User: The target is subunit IIB of a PTS mannose/fructose/sorbose transporter from Calditrichota: MQGGNVTLYPPVIVRIDDRLIHGQVLVGWCNHYNIRDILVADDEIAREEWEKNLLLMAVTGQMHADVVPVAEAVKKIQHCLKAREKCMVLVASPFHIEQMDRHGLAVRTINVGGIHFKEGRREFLHYLFLNDEEVAAFQRLMKKGYRFVCQDVPDGPHYDLARILAKKK

The starting minibinder, 65 residues long, is: EKYSRKEIRELAEMFKELAKKNPLALQFYEILMDIVSKEEFSKEDEYTLDRIFGKSGVVYEAHTQ

This is the structural model for those sequences.
């Protein structure tokens, strides 16, 4: 085990998906890694009971899900890593990863699962559309040692985001 | 209006039916029926409708498939 590095995905997968809890793709990830616990890290949603409940209604199967503030999510990640308990942690954007980093996030390899089309975003992959602010956020995190693995489904191809950004201006 | 009152009532009925198995759904039935009863929708109402309609397909699929 290398010093200072966490293991790649299990027991904790931190995934960026701007739809958060979204259908069978999330089920596929959780089944593939045998994960039953899902945590959404978002301060704004965590304060709005009806928004939390709306996301929780999208959960299928025998999964347990919650929406918590970013600081609480970071503490939960640290616990899961230490206890080797499996968890999927979802955030909507690279800005939420920056927020988690400020709270001491121990995970350095982040899955990028989806940031979908929206006016002002450019296409980088068929599931990855970014505006300049989002690109800059990813680049700031990369300078801090974060690695972003673009992979929409668990059996699909994966790409290093740094290489993708270097190819497109 | 982005959503017709008919569409809003139909979505509310979907949540009412889902509430038989998932009690959280009743909250959304009540929210939608409150909004649809108003003469005019506020900006908060339009935001709420966008959020609920945006997730409605995923929620429906989670409970029927």
């Amino acid at each position: 085990m290398q010093g200072g590095n966490v293991t790649l995905y299990p027991p904790v997968i931190v995934r960026i998906d701007d739809r958060l809890i979204h259908g069978q793709v999330l089920v596929g990830w959780c089944n593939h890694y045998n994960i039953r616990d899902i945590l959404v890290a978002d301060d704004e949603i965590a304060r709005e009971e009806w928004e939390k409940n709306l996301l929780l209604m999208a959960v299928t199967g025998q999964m347990h899900a919650d929406v918590v503030p970013v600081a609480e999510a970071v503490k939960k990640i640290q616990h899961c890593l230490k206890a080797r308990e499996k968890c999927m942690v979802l955030v909507a954007s690279p800005f939420h990863i920056e927020q988690m980093d400020r709270h001491g996030l121990a995970v350095r390899t982040i899955n990028v699962g989806g940031i979908h089309f929206k006016e002002g975003r450019r296409e980088f992959l068929h599931y990855l559309f970014l505006n300049d602010e989002e690109v800059a956020a990813f680049q700031r995190l990369m300078k801090k040692g974060y690695r972003f693995v673009c992979q929409d489904v668990p059996d699909g191809p994966h790409y290093d985001l740094a290489r993708i950004l270097a190819k497109k201006k | 209006e982005k959503y017709s009152r008919k569409e809003i009532r139909e979505l509310a009925e979907m949540f009412k039916e889902l509430a038989k198995k998932n009690p959280l759904a009743l909250q959304f039935y009540e929210i939608l029926m409150d909004i649809v009863s108003k003469e005019e929708f506020s900006k908060e109402d339009e935001y709420t409708l966008d959020r609920i309609f945006g997730k409605s397909g995923v929620v429906y699929e989670a409970h029927t498939q």

Where do they meet?

Reply: Binder helices 2 and 3 cover the target's hydrophobic W50, L54, M57 and A58, with polar contacts to its E51, N53 and the loop around I21. None of these binders has been made or tested; structures and outcomes alike are predictions.

User: What happens to binding when the binder carries Y47T, R51F, K55R and A62M?

Reply: Predicted binding deteriorates, so the start remains the running best. The binder's F51 and M62 reach more target surface, and R55 keeps a hydrogen bond to target R19. However, the bond to target I21 disappears, as do the hydrogen bond and salt bridge to target E51. Extra packing apparently cannot repay those losses.

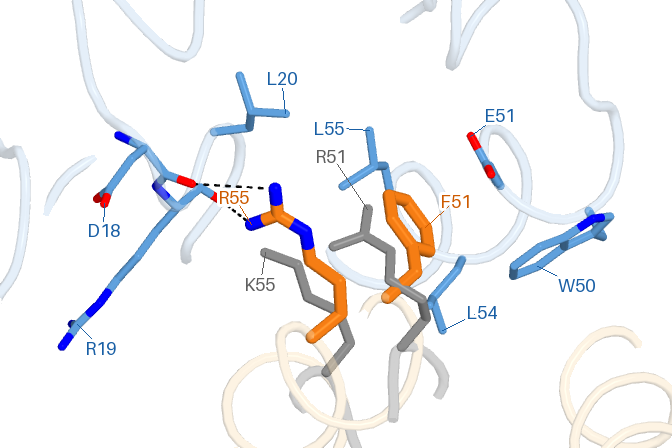
K55R and R51F, with old side chains gray and new ones orange, beside target R19, W50, E51 and L54 in blue. Only one of the repeated predictions is pictured each time, with dashes for its possible hydrogen bonds; some don't hold up in repeat predictions, and the text doesn't count them.

User: Does binding get worse or better with A25M and F28W?

Reply: Much worse, the predictions suggest, with no reliable placement of the binder. Its A25 and F28 both touched target M57, so enlarging them together may crowd that spot.

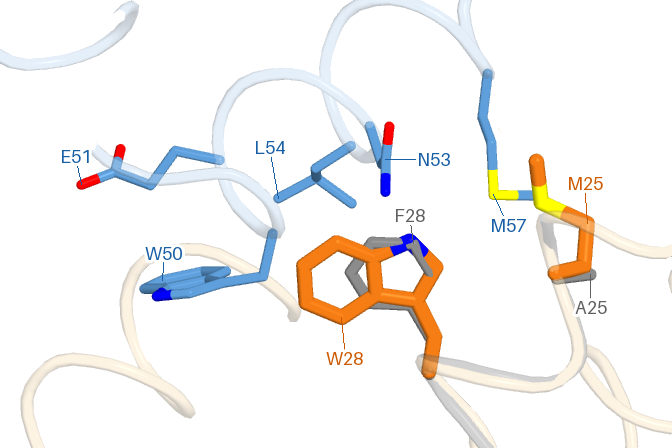
F28W and A25M, overlaid on the earlier pose, near target W50, N53, L54 and M57.

User: Would you expect L24K and T48I to destabilise the complex?

Reply: No, it is predicted to be stabilised, and this becomes the running best. Binder L24 rested against target N53 and M57, whereas K24 only grazes M57. Binder position 48 still meets target W50, and isoleucine plausibly suits that ring better than polar threonine, though neither mutation is isolated.

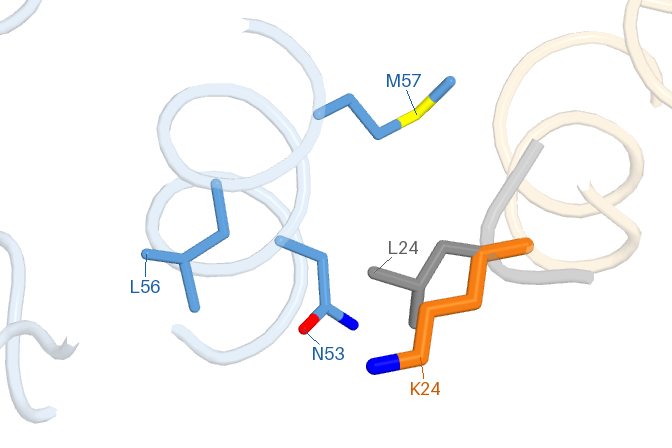
L24K near target N53, L56 and M57.

User: Does the binder bind better with I52R and K55D?

Reply: No, far worse in the model, and its position becomes uncertain. Binder K55 donated hydrogen bonds to the backbone of target R19 and I21, which aspartate cannot do. I52R also brings charge toward the target's hydrophobic W50 and L54.

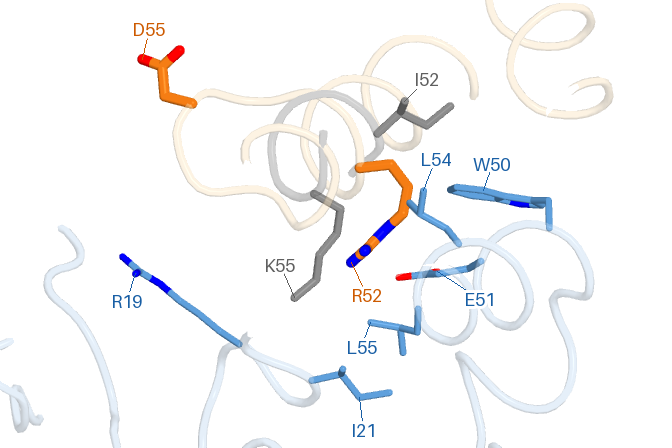
I52R and K55D, overlaid on the earlier pose, near target R19, I21, W50 and L54.

User: Does the K24Y, Y47N, I52F, V58Y variant bind more tightly than the running best?

Reply: No; predicted binding is far weaker, with no dependable structure. The binder gives up Y47, which engaged target W50 and E51, and adds bulky rings at positions that only brushed the target. Either could be responsible.

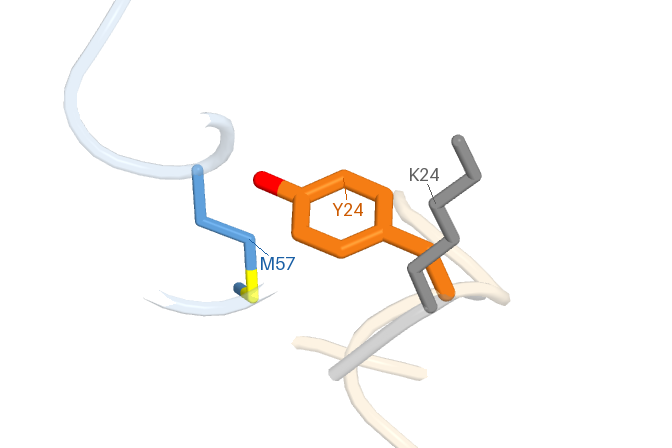
K24Y, overlaid on the earlier pose, near target M57.

User: What happens with Q27Y and I31D?

Reply: Binding is expected to deteriorate sharply, and no clear arrangement emerges. Binder Q27 hydrogen-bonded to target N53, and binder I31 lay just against target W50. Losing the amide or putting a carboxylate beside that ring may be costly.

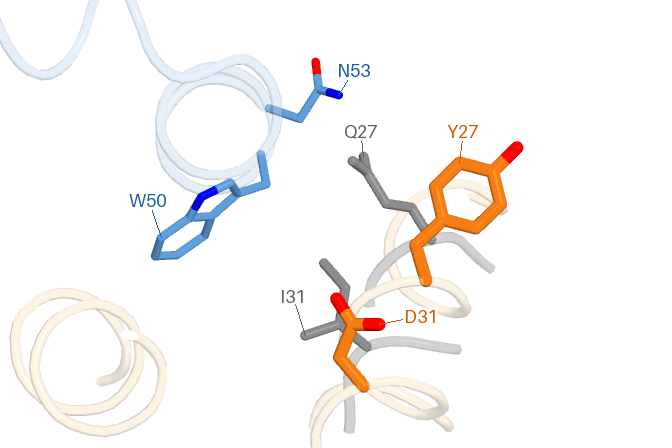
Q27Y and I31D near target W50 and N53.

User: Is binding worse or better with F28Y and I48T?

Reply: Far worse, as computed. Binder Y28 adds hydrogen bonds to the backbone of target W50 and L54, but target N53 loses both the ring's contact and its bond to binder Q27. The hydroxyl may disturb the fit, although the binder's return to T48, still against target W50, may contribute.

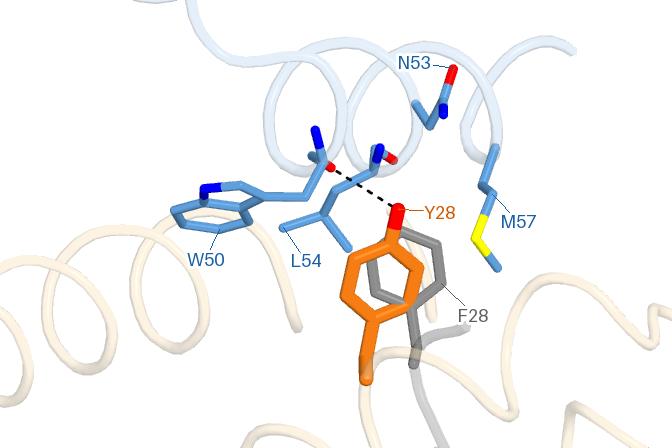
F28Y near target W50, N53, L54 and M57.

User: Would N22V and I52E destabilise the complex?

Reply: Yes, severely, according to the prediction, which cannot place the binder with confidence. Its N22 only skimmed target M57, and its I52 target W50 and L54. Charge at 52 may be unwelcome, but it again arrives with another mutation.

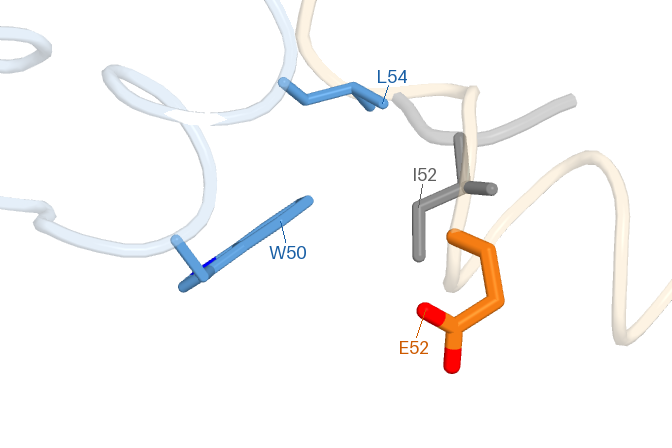
I52E near target W50 and L54.

User: Does the binder bind better with K55Q and H63Y?

Reply: Yes, predicted binding is better, and both join the running best. Binder Q55 loses lysine's bond to target R19 but keeps the one to I21. Binder Y63 lies against target M57 as histidine did, adding a hydrogen bond to its backbone and contact with target T60. Neutral donors may suit these backbone sites.

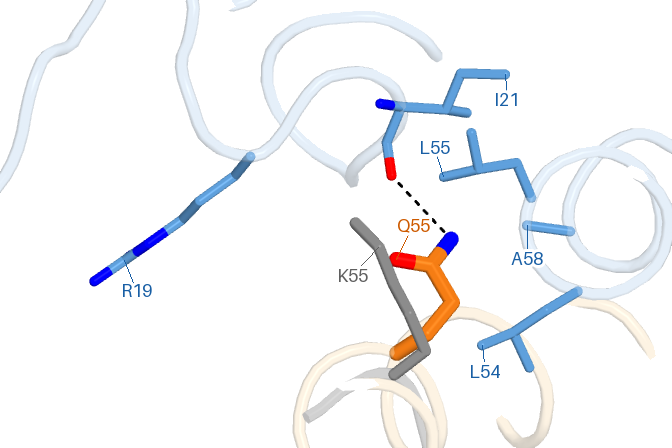
K55Q near target R19, I21 and L54.

User: Does the E46M, V58E variant bind more tightly?

Reply: No, modelled binding is essentially unchanged, so neither is kept. Binder position 46 makes no lasting target contact either way. Binder E58 stays against target H22 and trades contact with target A58 for a hydrogen bond to target G23's backbone, seemingly an even exchange.

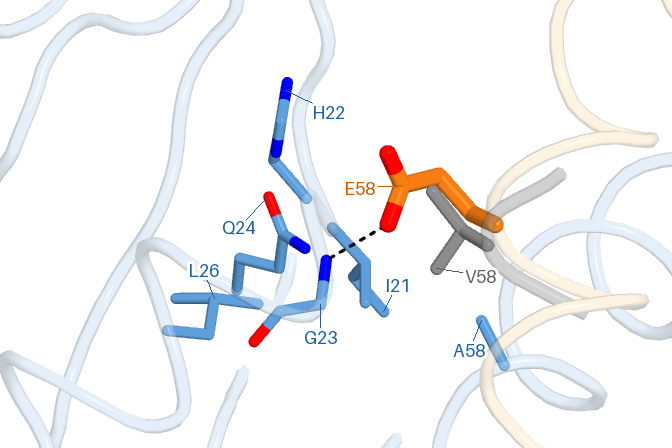
V58E near target H22, G23 and A58.

User: What happens with A25L, Q27Y, F28L and R51L?

Reply: Predicted binding deteriorates greatly, leaving no trustworthy structure. The binder loses the amide facing target N53, the ring against target L54 and the charge paired with target E51, so the blame cannot be divided.

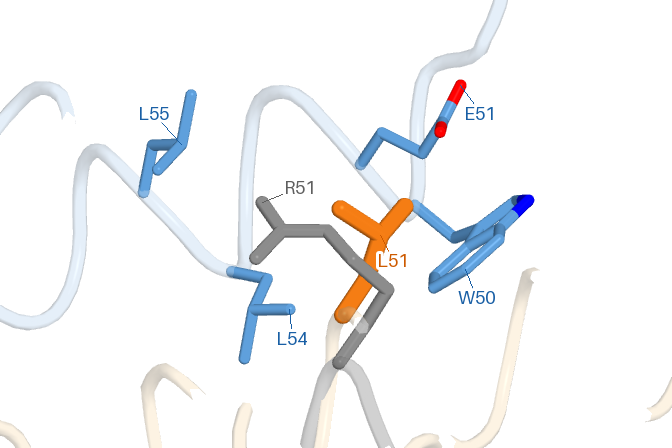
R51L near target W50, E51 and L54.

User: Is binding worse or better with E30D and V58E?

Reply: Neither, by prediction, and the running best stands. Binder position 30 has no stable target contact before or after, while E58 makes the same trade as earlier.

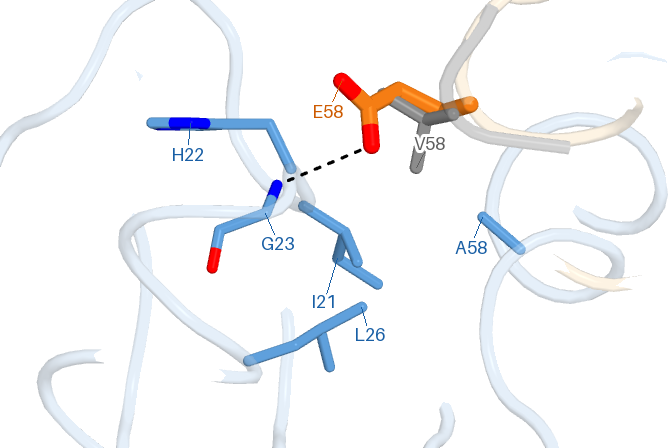
V58E near target I21, H22, G23 and A58.

User: Would you expect A25L, G54E, V58E and V59I to destabilise the complex?

Reply: No, it is expected to be stabilised, and all four carry forward. Binder L25 retains contact with target M57, and binder I59 with target M57 and A58, perhaps filling the space better. Binder E58 bonds to target G23, while binder E54 finds no regular partner. Nearby contacts shift: target M57 gains binder K24 and loses binder F15, and binder Y63 leaves target T60. No single mutation can take the credit.

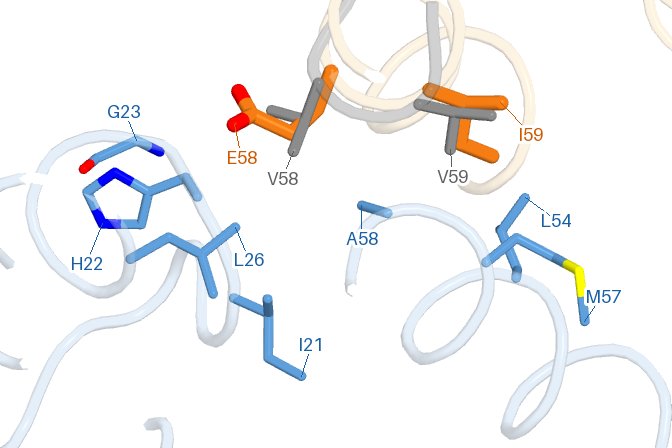
V58E and V59I near target H22, G23, M57 and A58.

User: Does the binder bind better with Y47E and Q55F?

Reply: No, computed binding is far worse. Binder E47 loses tyrosine's contacts with target W50 and E51, and may repel the latter. Binder F55 lies against target L54 and L55 but cannot supply glutamine's hydrogen bond to target I21.

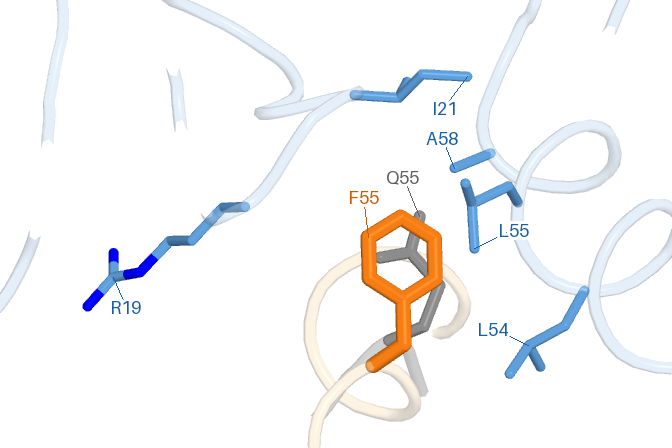
Q55F near target I21, L54 and L55.

User: Does the Q27D, R51M, I52Y, Q55I variant bind more tightly than the running best?

Reply: No; it is predicted to bind far more weakly, in no well-defined orientation. It replaces polar partners of target N53, E51 and I21 all at once and adds bulk beside target L54, any of which could hurt.

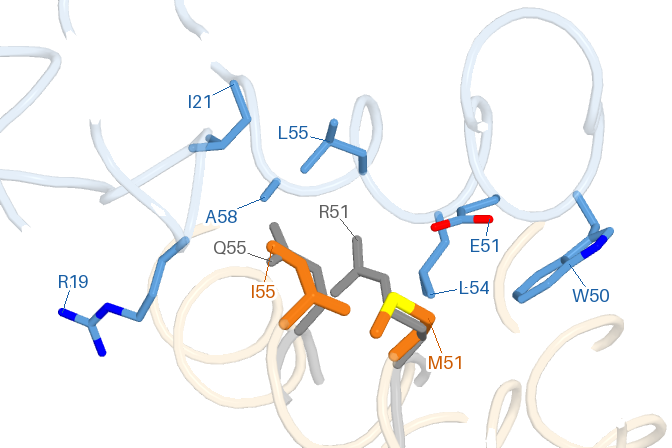
Q55I and R51M near target I21, W50, E51 and L54.

User: What happens with F28W and I59W?

Reply: Modelled binding deteriorates steeply, and the geometry is unresolved. Binder F28 sat against target N53 and L54, and binder I59 against target M57 and A58. Two tryptophans may simply not fit there.

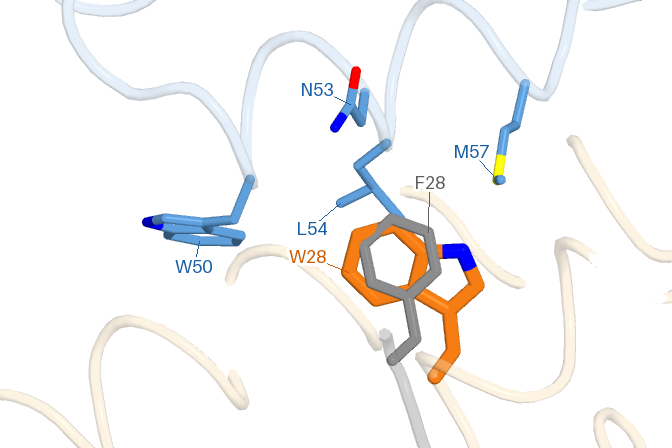
F28W near target W50, N53, L54 and M57.

User: Which design comes out best?

Reply: The one carrying L24K, A25L, T48I, G54E, K55Q, V58E, V59I and H63Y. It is predicted to bind far better than the start, with a confidently modelled interface.

Its sequence is: EKYSRKEIRELAEMFKELAKKNPKLLQFYEILMDIVSKEEFSKEDEYILDRIFEQSGEIYEAYTQ

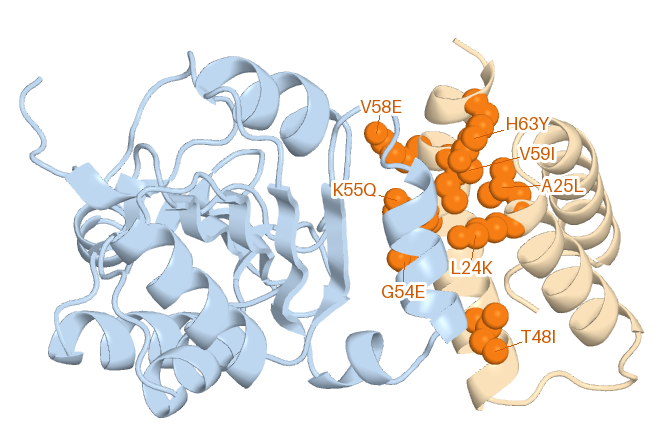
The final complex, with the target pale blue, the binder pale orange and side chains that differ from the start as orange spheres.

User: What does this target want from a binder?

Reply: The predictions favor medium-sized hydrophobic side chains over the target's W50, L54, M57 and A58: leucine at binder position 25, phenylalanine at 28, and isoleucine at 48, 52 and 59. Around these they favor polar partners, with binder Q27 facing target N53, binder Y47 and R51 facing target E51, and binder Q55 and Y63 donating to the target backbone at I21 and M57. Binder position 58 accepts valine or glutamate.

They disfavor larger rings at 28, charged or aromatic residues at 52, side chains at 55 that cannot donate a hydrogen bond, and giving up the partners of target E51. Since every variant combines mutations, each of these preferences is an inference.